# Reshaping a nanobody's interface with a YqcC family protein

The surface that this nanobody covered, on a YqcC family protein from Gammaproteobacteria, was part helix and part loop. Aromatic and other nonpolar side chains lay beside an arginine, with glutamates and a lysine around them. All structures and outcomes here were computed predictions, and none was measured in an assay.

Target sequence: MRRGVRLGELLLDLEAALRKAALWESQPPDPQALASTEPFCIDTLDFCQWLQFVFLPRMHEILDAGLPLPDKCAIAEMAEVHFAAVATSCDSVMQVLRRIDAVVAEKPGFPVRR

Starting nanobody: QVQLVESGGALVQPGGSLRLSCAASGFDVGIYLIRWYRQAPGKEREWVAGMMAFLGLYSYEDSVKGRFTISRDDARNTVYLQMNSLKPEDTAVYYCNVLRRREYWGQGTQVTVSS

Predicted complex (target, then binder):
């Protein structure tokens, strides 16, 4: 299975994990929060909002447009910082994020011999 | 082991240009959120520019948009801030920042814009 297909499945798993943990919002944030003065809304969105409204749409755009996949990703490390203070269970979200990092970190494959 | 070292700060005239460097070690600049901040005397540190290169995302504070450009050189593991059309209000100590398990900061480099 190609990295892009597996990554696409993991992005869906991330949405499902966020929904299951009650961390998925039905409405987008206030437009002013999305017009944040810090990069990528990190100052006005909590991390789960950032995953839902910045990370996931961007990753889907990369996959849908056929843009080059990143070679490396450290999204789980970012999540560890932010989830350390959360009282809710985040284990399934963290597991999906670690798998996303792992798939992204795989070396781009050469064509498989036939 | 994570280290960030800023350089390139100087005294420049208004309208001038300057390129700051942030040499990174202990991590790959292409896979983490990298930010430039600045702090003018007597003021709070403020965000200037940010890069999340693995997502192809680049962002700038409104007052520097169109004048400043954040970029990277993966071979040197270095982040740059190209500053054009410098103004006296750009005078500050500029800091490079990375978010990993925690925030890491460089020691800063002084930029002074004065005639």
């Amino acid at each position: 299975m190609r990295r892009g297909v597996r990554l696409g499945e993991l992005l869906l798993d991330l949405e499902a994990a966020l929904r299951k943990a009650a961390l998925w919002e039905s409405q987008p944030p206030d437009p002013q929060a999305l017009a944040s003065t810090e990069p990528f809304c990190i100052d006005t969105l909590d991390f789960c909002q950032w995953l839902q409204f910045v990370f996931l749409p961007r990753m889907h755009e990369i996959l849908d447009a056929g843009l080059p996949l990143p070679d490396k990703c450290a999204i789980a490390e970012m999540a560890e910082v932010h989830f350390a203070a959360v009282a809710t269970s985040c284990d399934s979200v963290m597991q999906v994020l670690r798998r996303i990092d792992a798939v992204v970190a795989e070396k781009p494959g050469f064509p498989v011999r036939r | 082991q994570v280290q960030l070292v800023e350089s390139g700060g100087a005294l420049v005239q208004p309208g001038g240009s300057l390129r700051l460097s942030c040499a990174a070690s202990g991590f790959d600049v292409g896979i983490y959120l990298i930010r430039w901040y600045r702090q003018a005397p007597g003021k709070e540190r403020e965000w200037v520019a940010g890069m999340m290169a693995f997502l192809g995302l680049y962002s700038y504070e409104d007052s520097v948009k169109g004048r400043f450009t954040i970029s990277r050189d993966d071979a040197r593991n270095t982040v740059y801030l190209q500053m054009n059309s410098l103004k006296p209000e750009d005078t500050a100590v500029y800091y490079c920042n990375v978010l990993r398990r925690r925030e890491y900061w460089g020691q800063g480099t002084q930029v002074t814009v004065s005639s």

Residues are numbered sequentially along each chain, without an antibody numbering scheme. In the starting model, the binder's CDR1 met target loop residues around P39 and K72, CDR2 lay against F40 and the helix carrying F55 and R58, and CDR3 paired with E77. Each variant was built on, and compared with, the best design so far, called the reference.

## 1. G56->Q

Binder G56, in CDR2, only grazed target R58. G56->Q strengthened predicted binding and became the reference.

The glutamine residue hydrogen-bonded through its backbone to R58 and also bonded to the backbone of target P68. These links probably anchored CDR2, outweighing lost contacts between binder W47 and target E38, and binder R101 and target E77.

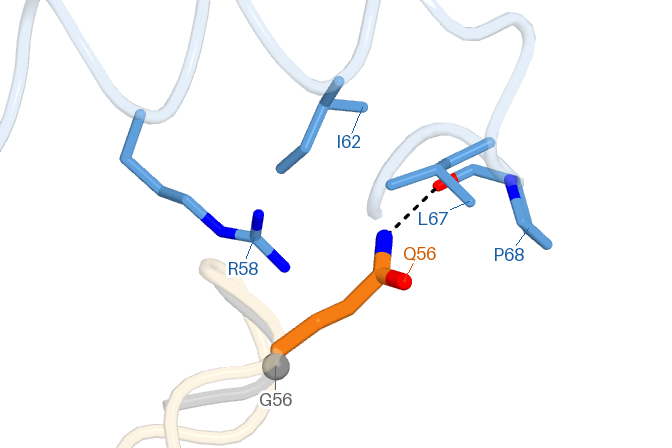
G56->Q near target R58, I62, L67 and P68, with the old residue in gray, the new one in orange and the target's residues in blue. Dashes in these pictures mark polar contacts in a single prediction; a bond that most other predictions lack is treated as absent in the text.

## 2. L57->A

Binder L57, also in CDR2, rested against target F40 and R58. In the computational screen, L57->A was predicted to weaken binding, so leucine stayed.

Alanine still touched F40 but no longer reached R58. A methyl group was probably too short to span the two.

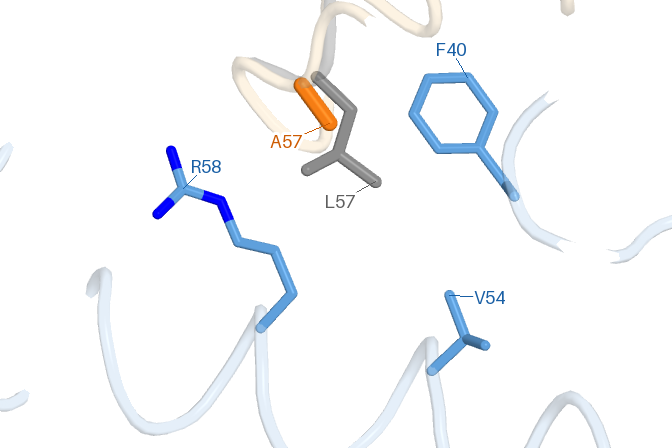
L57->A beside target F40, V54 and R58.

## 3. Q56->Y

Binder Q56 hydrogen-bonded to target R58 and P68. With Q56->Y, the modelled complex was about as stable as before, and glutamine was kept.

Tyrosine preserved both bonds and added packing against target I62, L67 and P68. The extra surface brought no clear gain, suggesting that the shared hydrogen bonds mattered more than bulk.

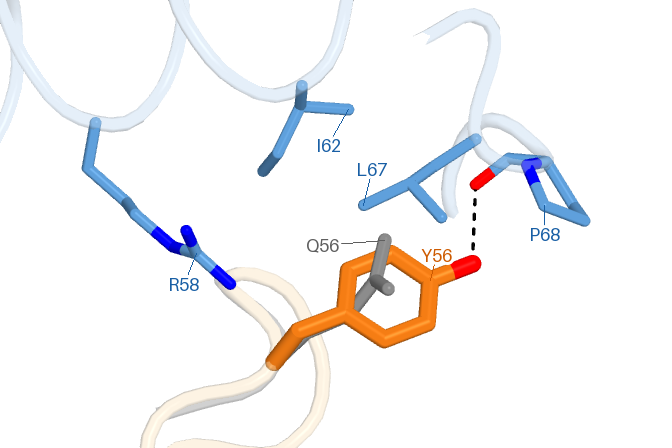
Q56->Y among target R58, I62, L67 and P68.

## 4. R35->Y

Binder R35, in CDR1, formed a salt bridge with target E38 and leaned on P39. The R35->Y variant showed greatly diminished predicted binding and was discarded.

It could not be placed reliably on the target. Tyrosine lacks the positive charge that complements a glutamate, and its rigid ring may have fitted poorly where a flexible arginine had lain.

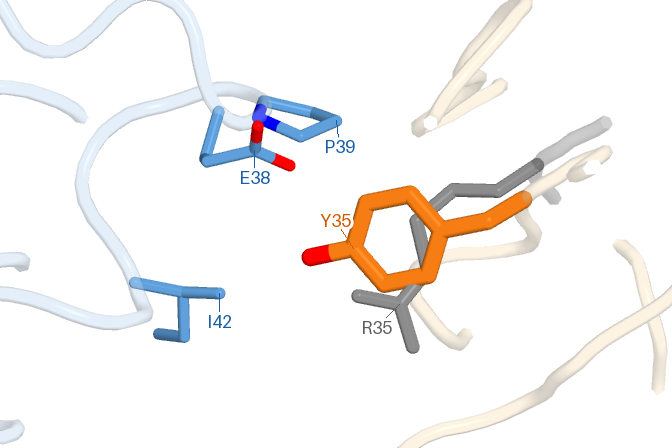
R35->Y near target E38, P39 and I42.

## 5. L57->V

L57->V altered the binder leucine lying between target F40 and R58. It weakened predicted binding and was not kept.

No dependable binding geometry emerged. Valine is nonpolar too, but it is shorter and branches next to the backbone, so it may not have filled the same space.

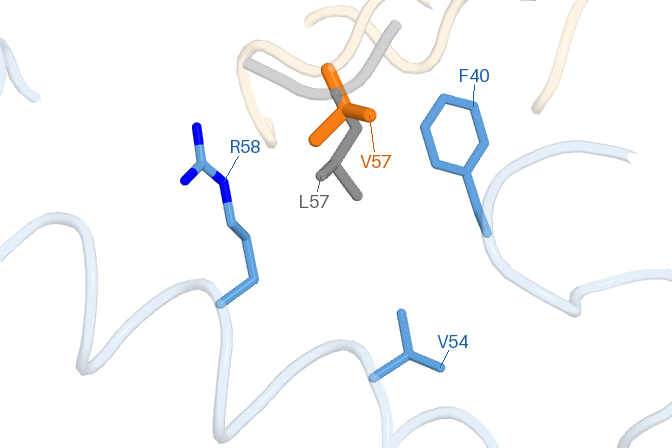
L57->V next to target F40, V54 and R58.

## 6. L55->Y

Binder L55, in CDR2, nestled among target W50, F55, R58 and M59, and its backbone hydrogen-bonded to R58. L55->Y was predicted to weaken binding severely, leaving the reference in place.

The variant's placement was uncertain. A larger ring with a polar tip probably did not suit a largely nonpolar site that leucine had already filled.

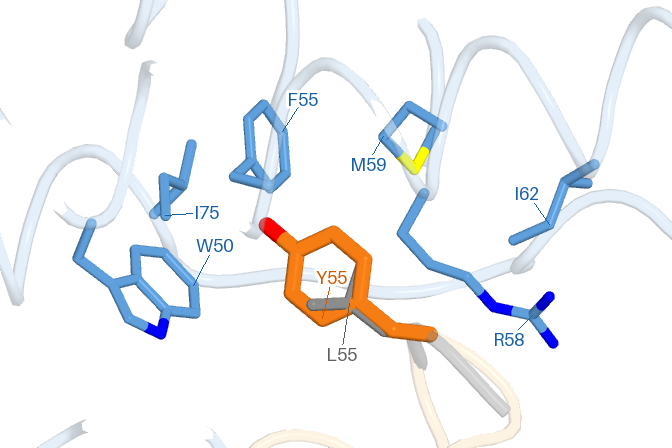
L55->Y, laid onto the earlier design's pose, with target W50, F55, R58, M59, I62 and I75.

## 7. L57->I

L57->I replaced the binder leucine contacting target F40 and R58 with its isomer. The complex was expected to be less stable, and the change was dropped.

Isoleucine touched the same residues, but binder S59 lost its contact with F40. Since size and nonpolar character were unchanged, the position of the branch appeared to matter.

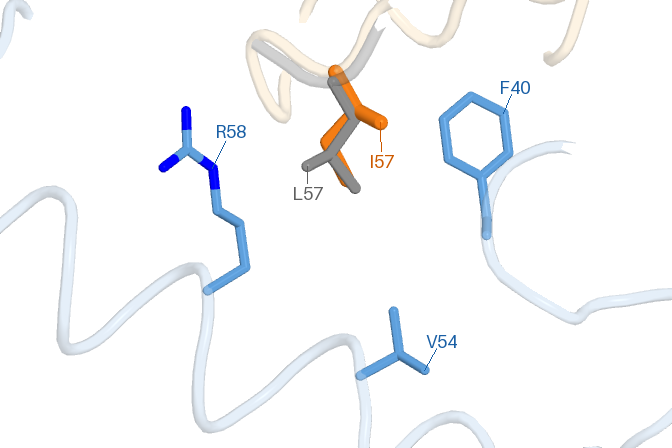
L57->I alongside target F40, V54 and R58.

## 8. L55->P

L55->P changed the binder residue seated among target W50, F55, R58 and M59. Predicted binding was sharply diminished, so leucine remained.

The model gave no trustworthy arrangement of the partners. Proline has less reach than leucine, restricts the backbone and lacks an amide hydrogen, so it may have disturbed both the packing and the shape of CDR2.

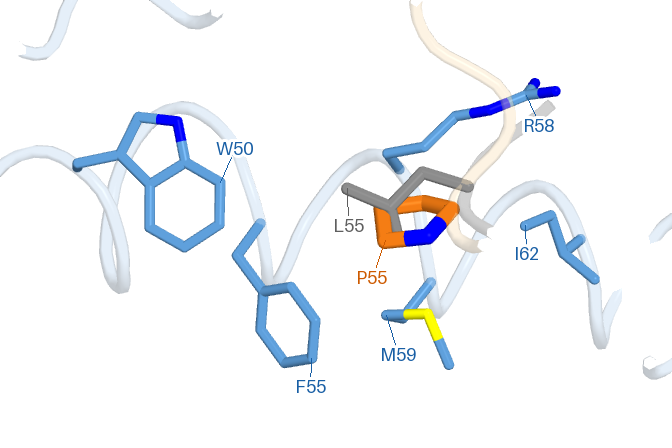
L55->P with target W50, F55, R58, M59 and I62.

## 9. F54->W

Binder F54, in CDR2, touched target C73. F54->W left predicted binding essentially unchanged and was not adopted.

Tryptophan spread across target F55, P70, C73 and I75, and binder W47 regained contact with target E38. There seemed to be room for a larger ring, but the contacts did not explain why it brought no benefit.

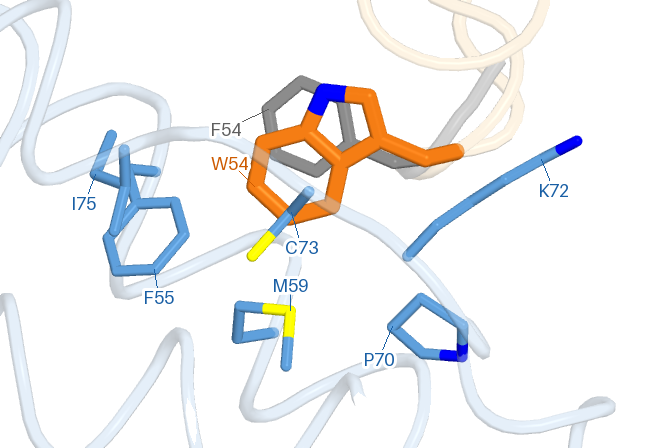
F54->W near target F55, M59, P70, K72, C73 and I75.

## 10. S59->M

Binder S59, in CDR2, sat against target F40. The screen predicted that S59->M would weaken binding, and serine was retained.

The variant had no convincing docked position. Methionine often pairs well with aromatic rings, but here there may have been too little space for it.

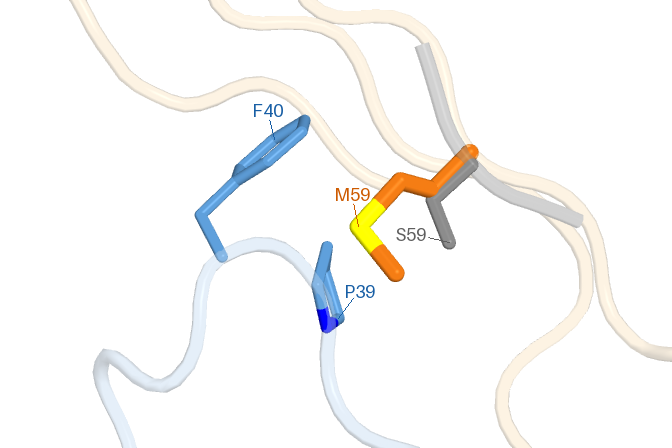
S59->M beside target P39 and F40.

## 11. I31->N

Binder I31, in CDR1, lay along target loop residues K72, C73 and A74. With I31->N, the complex was predicted to be about as stable, so the reference stood.

Asparagine kept those contacts and added a hydrogen bond to the backbone of C73. The position apparently did not need a large nonpolar side chain, and the new bond may only have repaid the cost of taking an amide out of water.

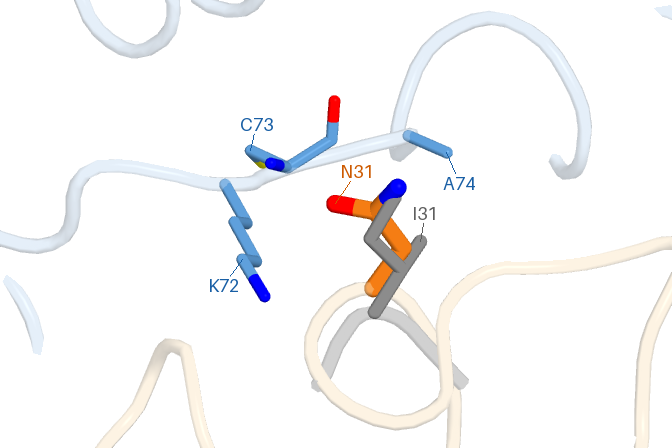
I31->N along target K72, C73 and A74.

## 12. L57->E

L57->E put an acidic group in place of the binder leucine touching target F40 and R58. Computed binding was diminished, and the variant was set aside.

Its orientation on the target was unresolved. Glutamate could in principle pair with R58, but that possibility did not appear to compensate for losing leucine's nonpolar fit against F40.

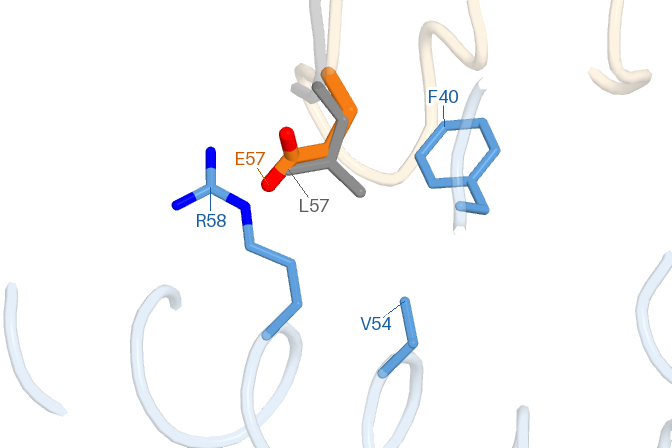
L57->E near target F40, V54 and R58.

## 13. L57->F

L57->F introduced a ring where the binder's leucine met target F40 and R58. It greatly weakened predicted binding and was not carried forward.

No reliable complex was obtained, and the ring was probably too bulky. Together with the smaller, differently branched and charged replacements, this pointed to a site that favored leucine's particular shape.

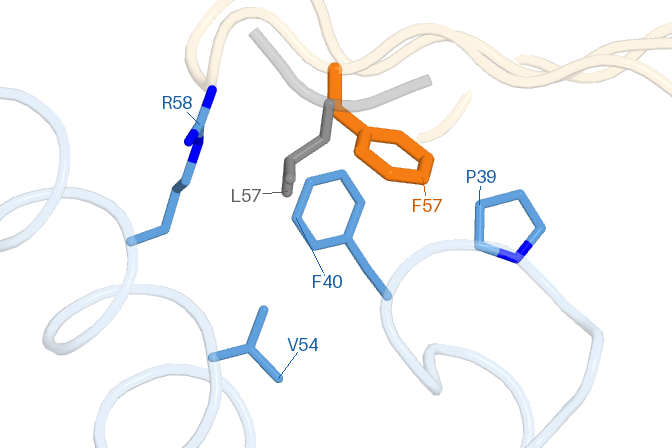
L57->F with target P39, F40, V54 and R58.

## 14. L55->D

L55->D placed a charge at the binder position surrounded by target W50, F55, R58 and M59. The change was predicted to weaken binding drastically and was discarded.

The model could not settle on a binding mode. Burying a carboxylate among nonpolar groups is costly, even near an arginine. Like tyrosine and proline, aspartate probably could not reproduce leucine's snug fit.

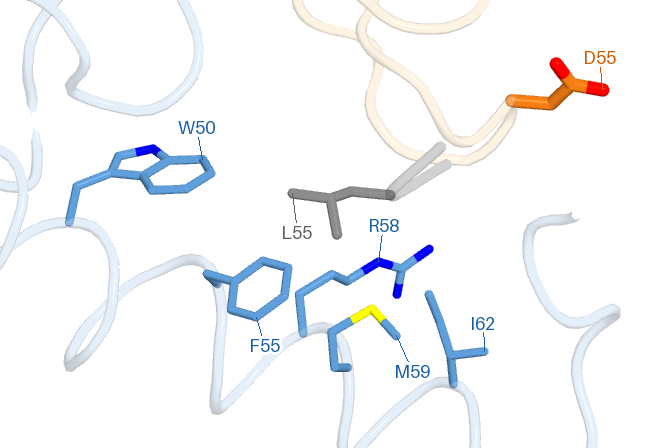
L55->D, superimposed on the earlier design's pose, with target W50, F55, R58, M59 and I62.

## 15. S59->V

S59->V changed the binder serine next to target F40. The modelled complex was less stable, so serine stayed.

Valine touched both P39 and F40 on the target, but binder L33 lost its contact with P39. As with methionine, added bulk may have crowded this spot, here gaining contact at a neighbor's expense.

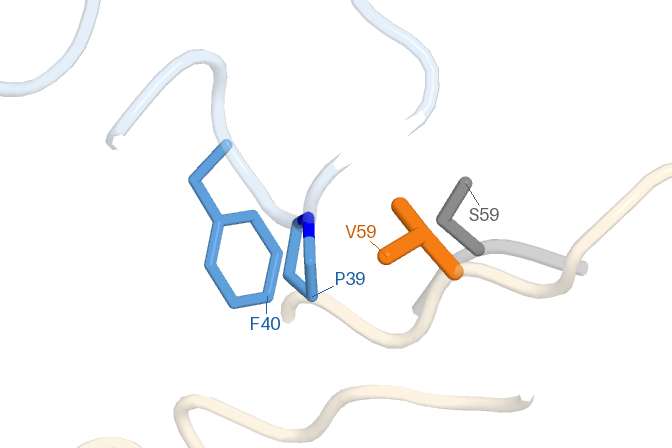
S59->V against target P39 and F40.

## 16. R100->K

Binder R100, in CDR3, formed a salt bridge with target E77. The R100->K variant showed enhanced predicted binding and became the reference, with Q56 retained.

Lysine kept the bridge. Neighboring binder R101 regained packing against E77 and added a salt bridge with target E80, while binder W47 again touched target E38. The slimmer cation may have let R101 settle more fully onto this acidic helix.

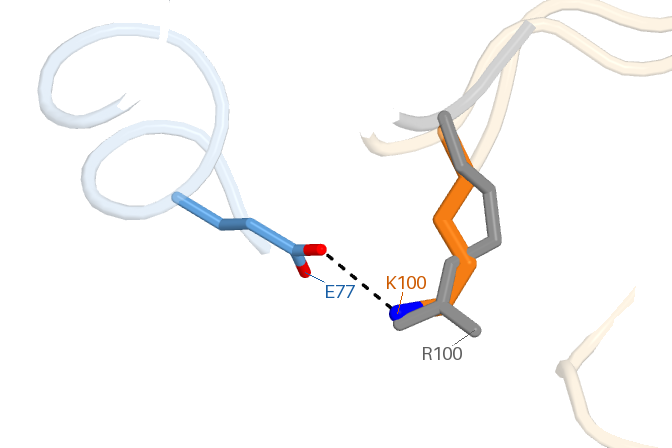
R100->K facing target E77.

## 17. I31->A

Binder I31 contacted target K72, C73 and A74. I31->A strengthened predicted binding and was carried forward.

Alanine touched only K72 and C73. Binder D28 lost its salt bridge with K72, and binder F54 lost a contact with target F55, so these differences did not explain the gain. Since the similarly bulky asparagine had been neutral, a smaller residue may have let CDR1 sit more comfortably against the loop.

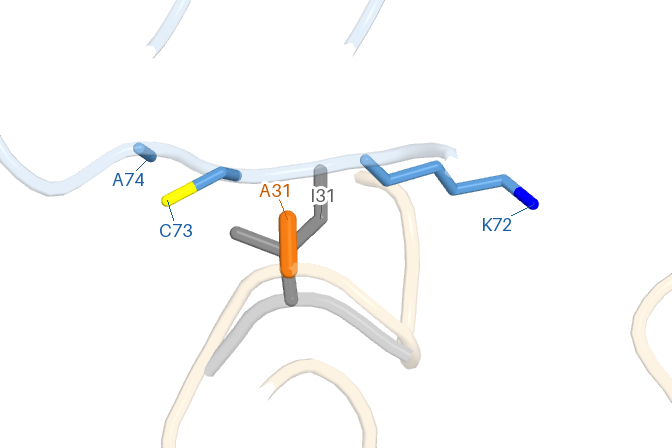
I31->A beside target K72, C73 and A74.

## The final design

The best design overall carried I31->A + G56->Q + R100->K. It was predicted to bind far better than the starting nanobody, although its modelled interface was only moderately confident.

Final nanobody: QVQLVESGGALVQPGGSLRLSCAASGFDVGAYLIRWYRQAPGKEREWVAGMMAFLQLYSYEDSVKGRFTISRDDARNTVYLQMNSLKPEDTAVYYCNVLKRREYWGQGTQVTVSS

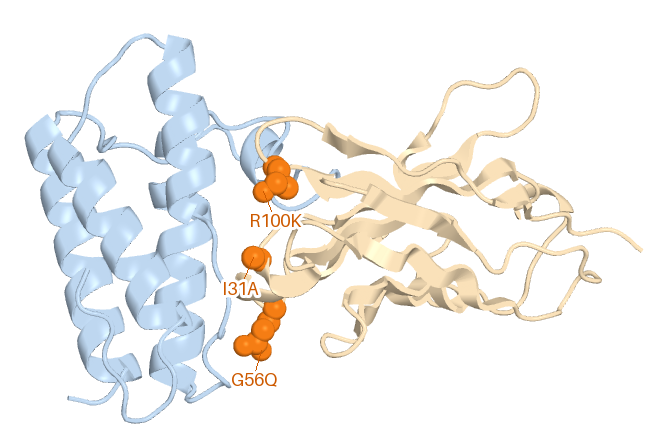
The whole final complex, with the target in pale blue, the binder in pale orange and the side chains that differ from the start as orange spheres.

## What this target wants from a binder

The predictions favored a closely fitted nonpolar center in CDR2, with binder L55 among target W50, F55, R58 and M59, and binder L57 against target F40 and R58. Beside them, binder position 56 did best with a residue that hydrogen-bonded to target R58 and P68, and glutamine was sufficient.

In CDR3, they favored positive charge, with binder K100 and R101 facing target E77 and E80. In CDR1, arginine was preferred to tyrosine at binder position 35, although the final model retained its contact with target P39 without the salt bridge to E38. Small residues suited binder position 31, against the target's K72 loop, and position 59, against target F40.

The predictions argued against replacing either central leucine, even conservatively at 57, placing acidic groups at those sites, or enlarging S59. Larger aromatic side chains at binder positions 54 and 56 were tolerated, but their added contact did not improve predicted binding.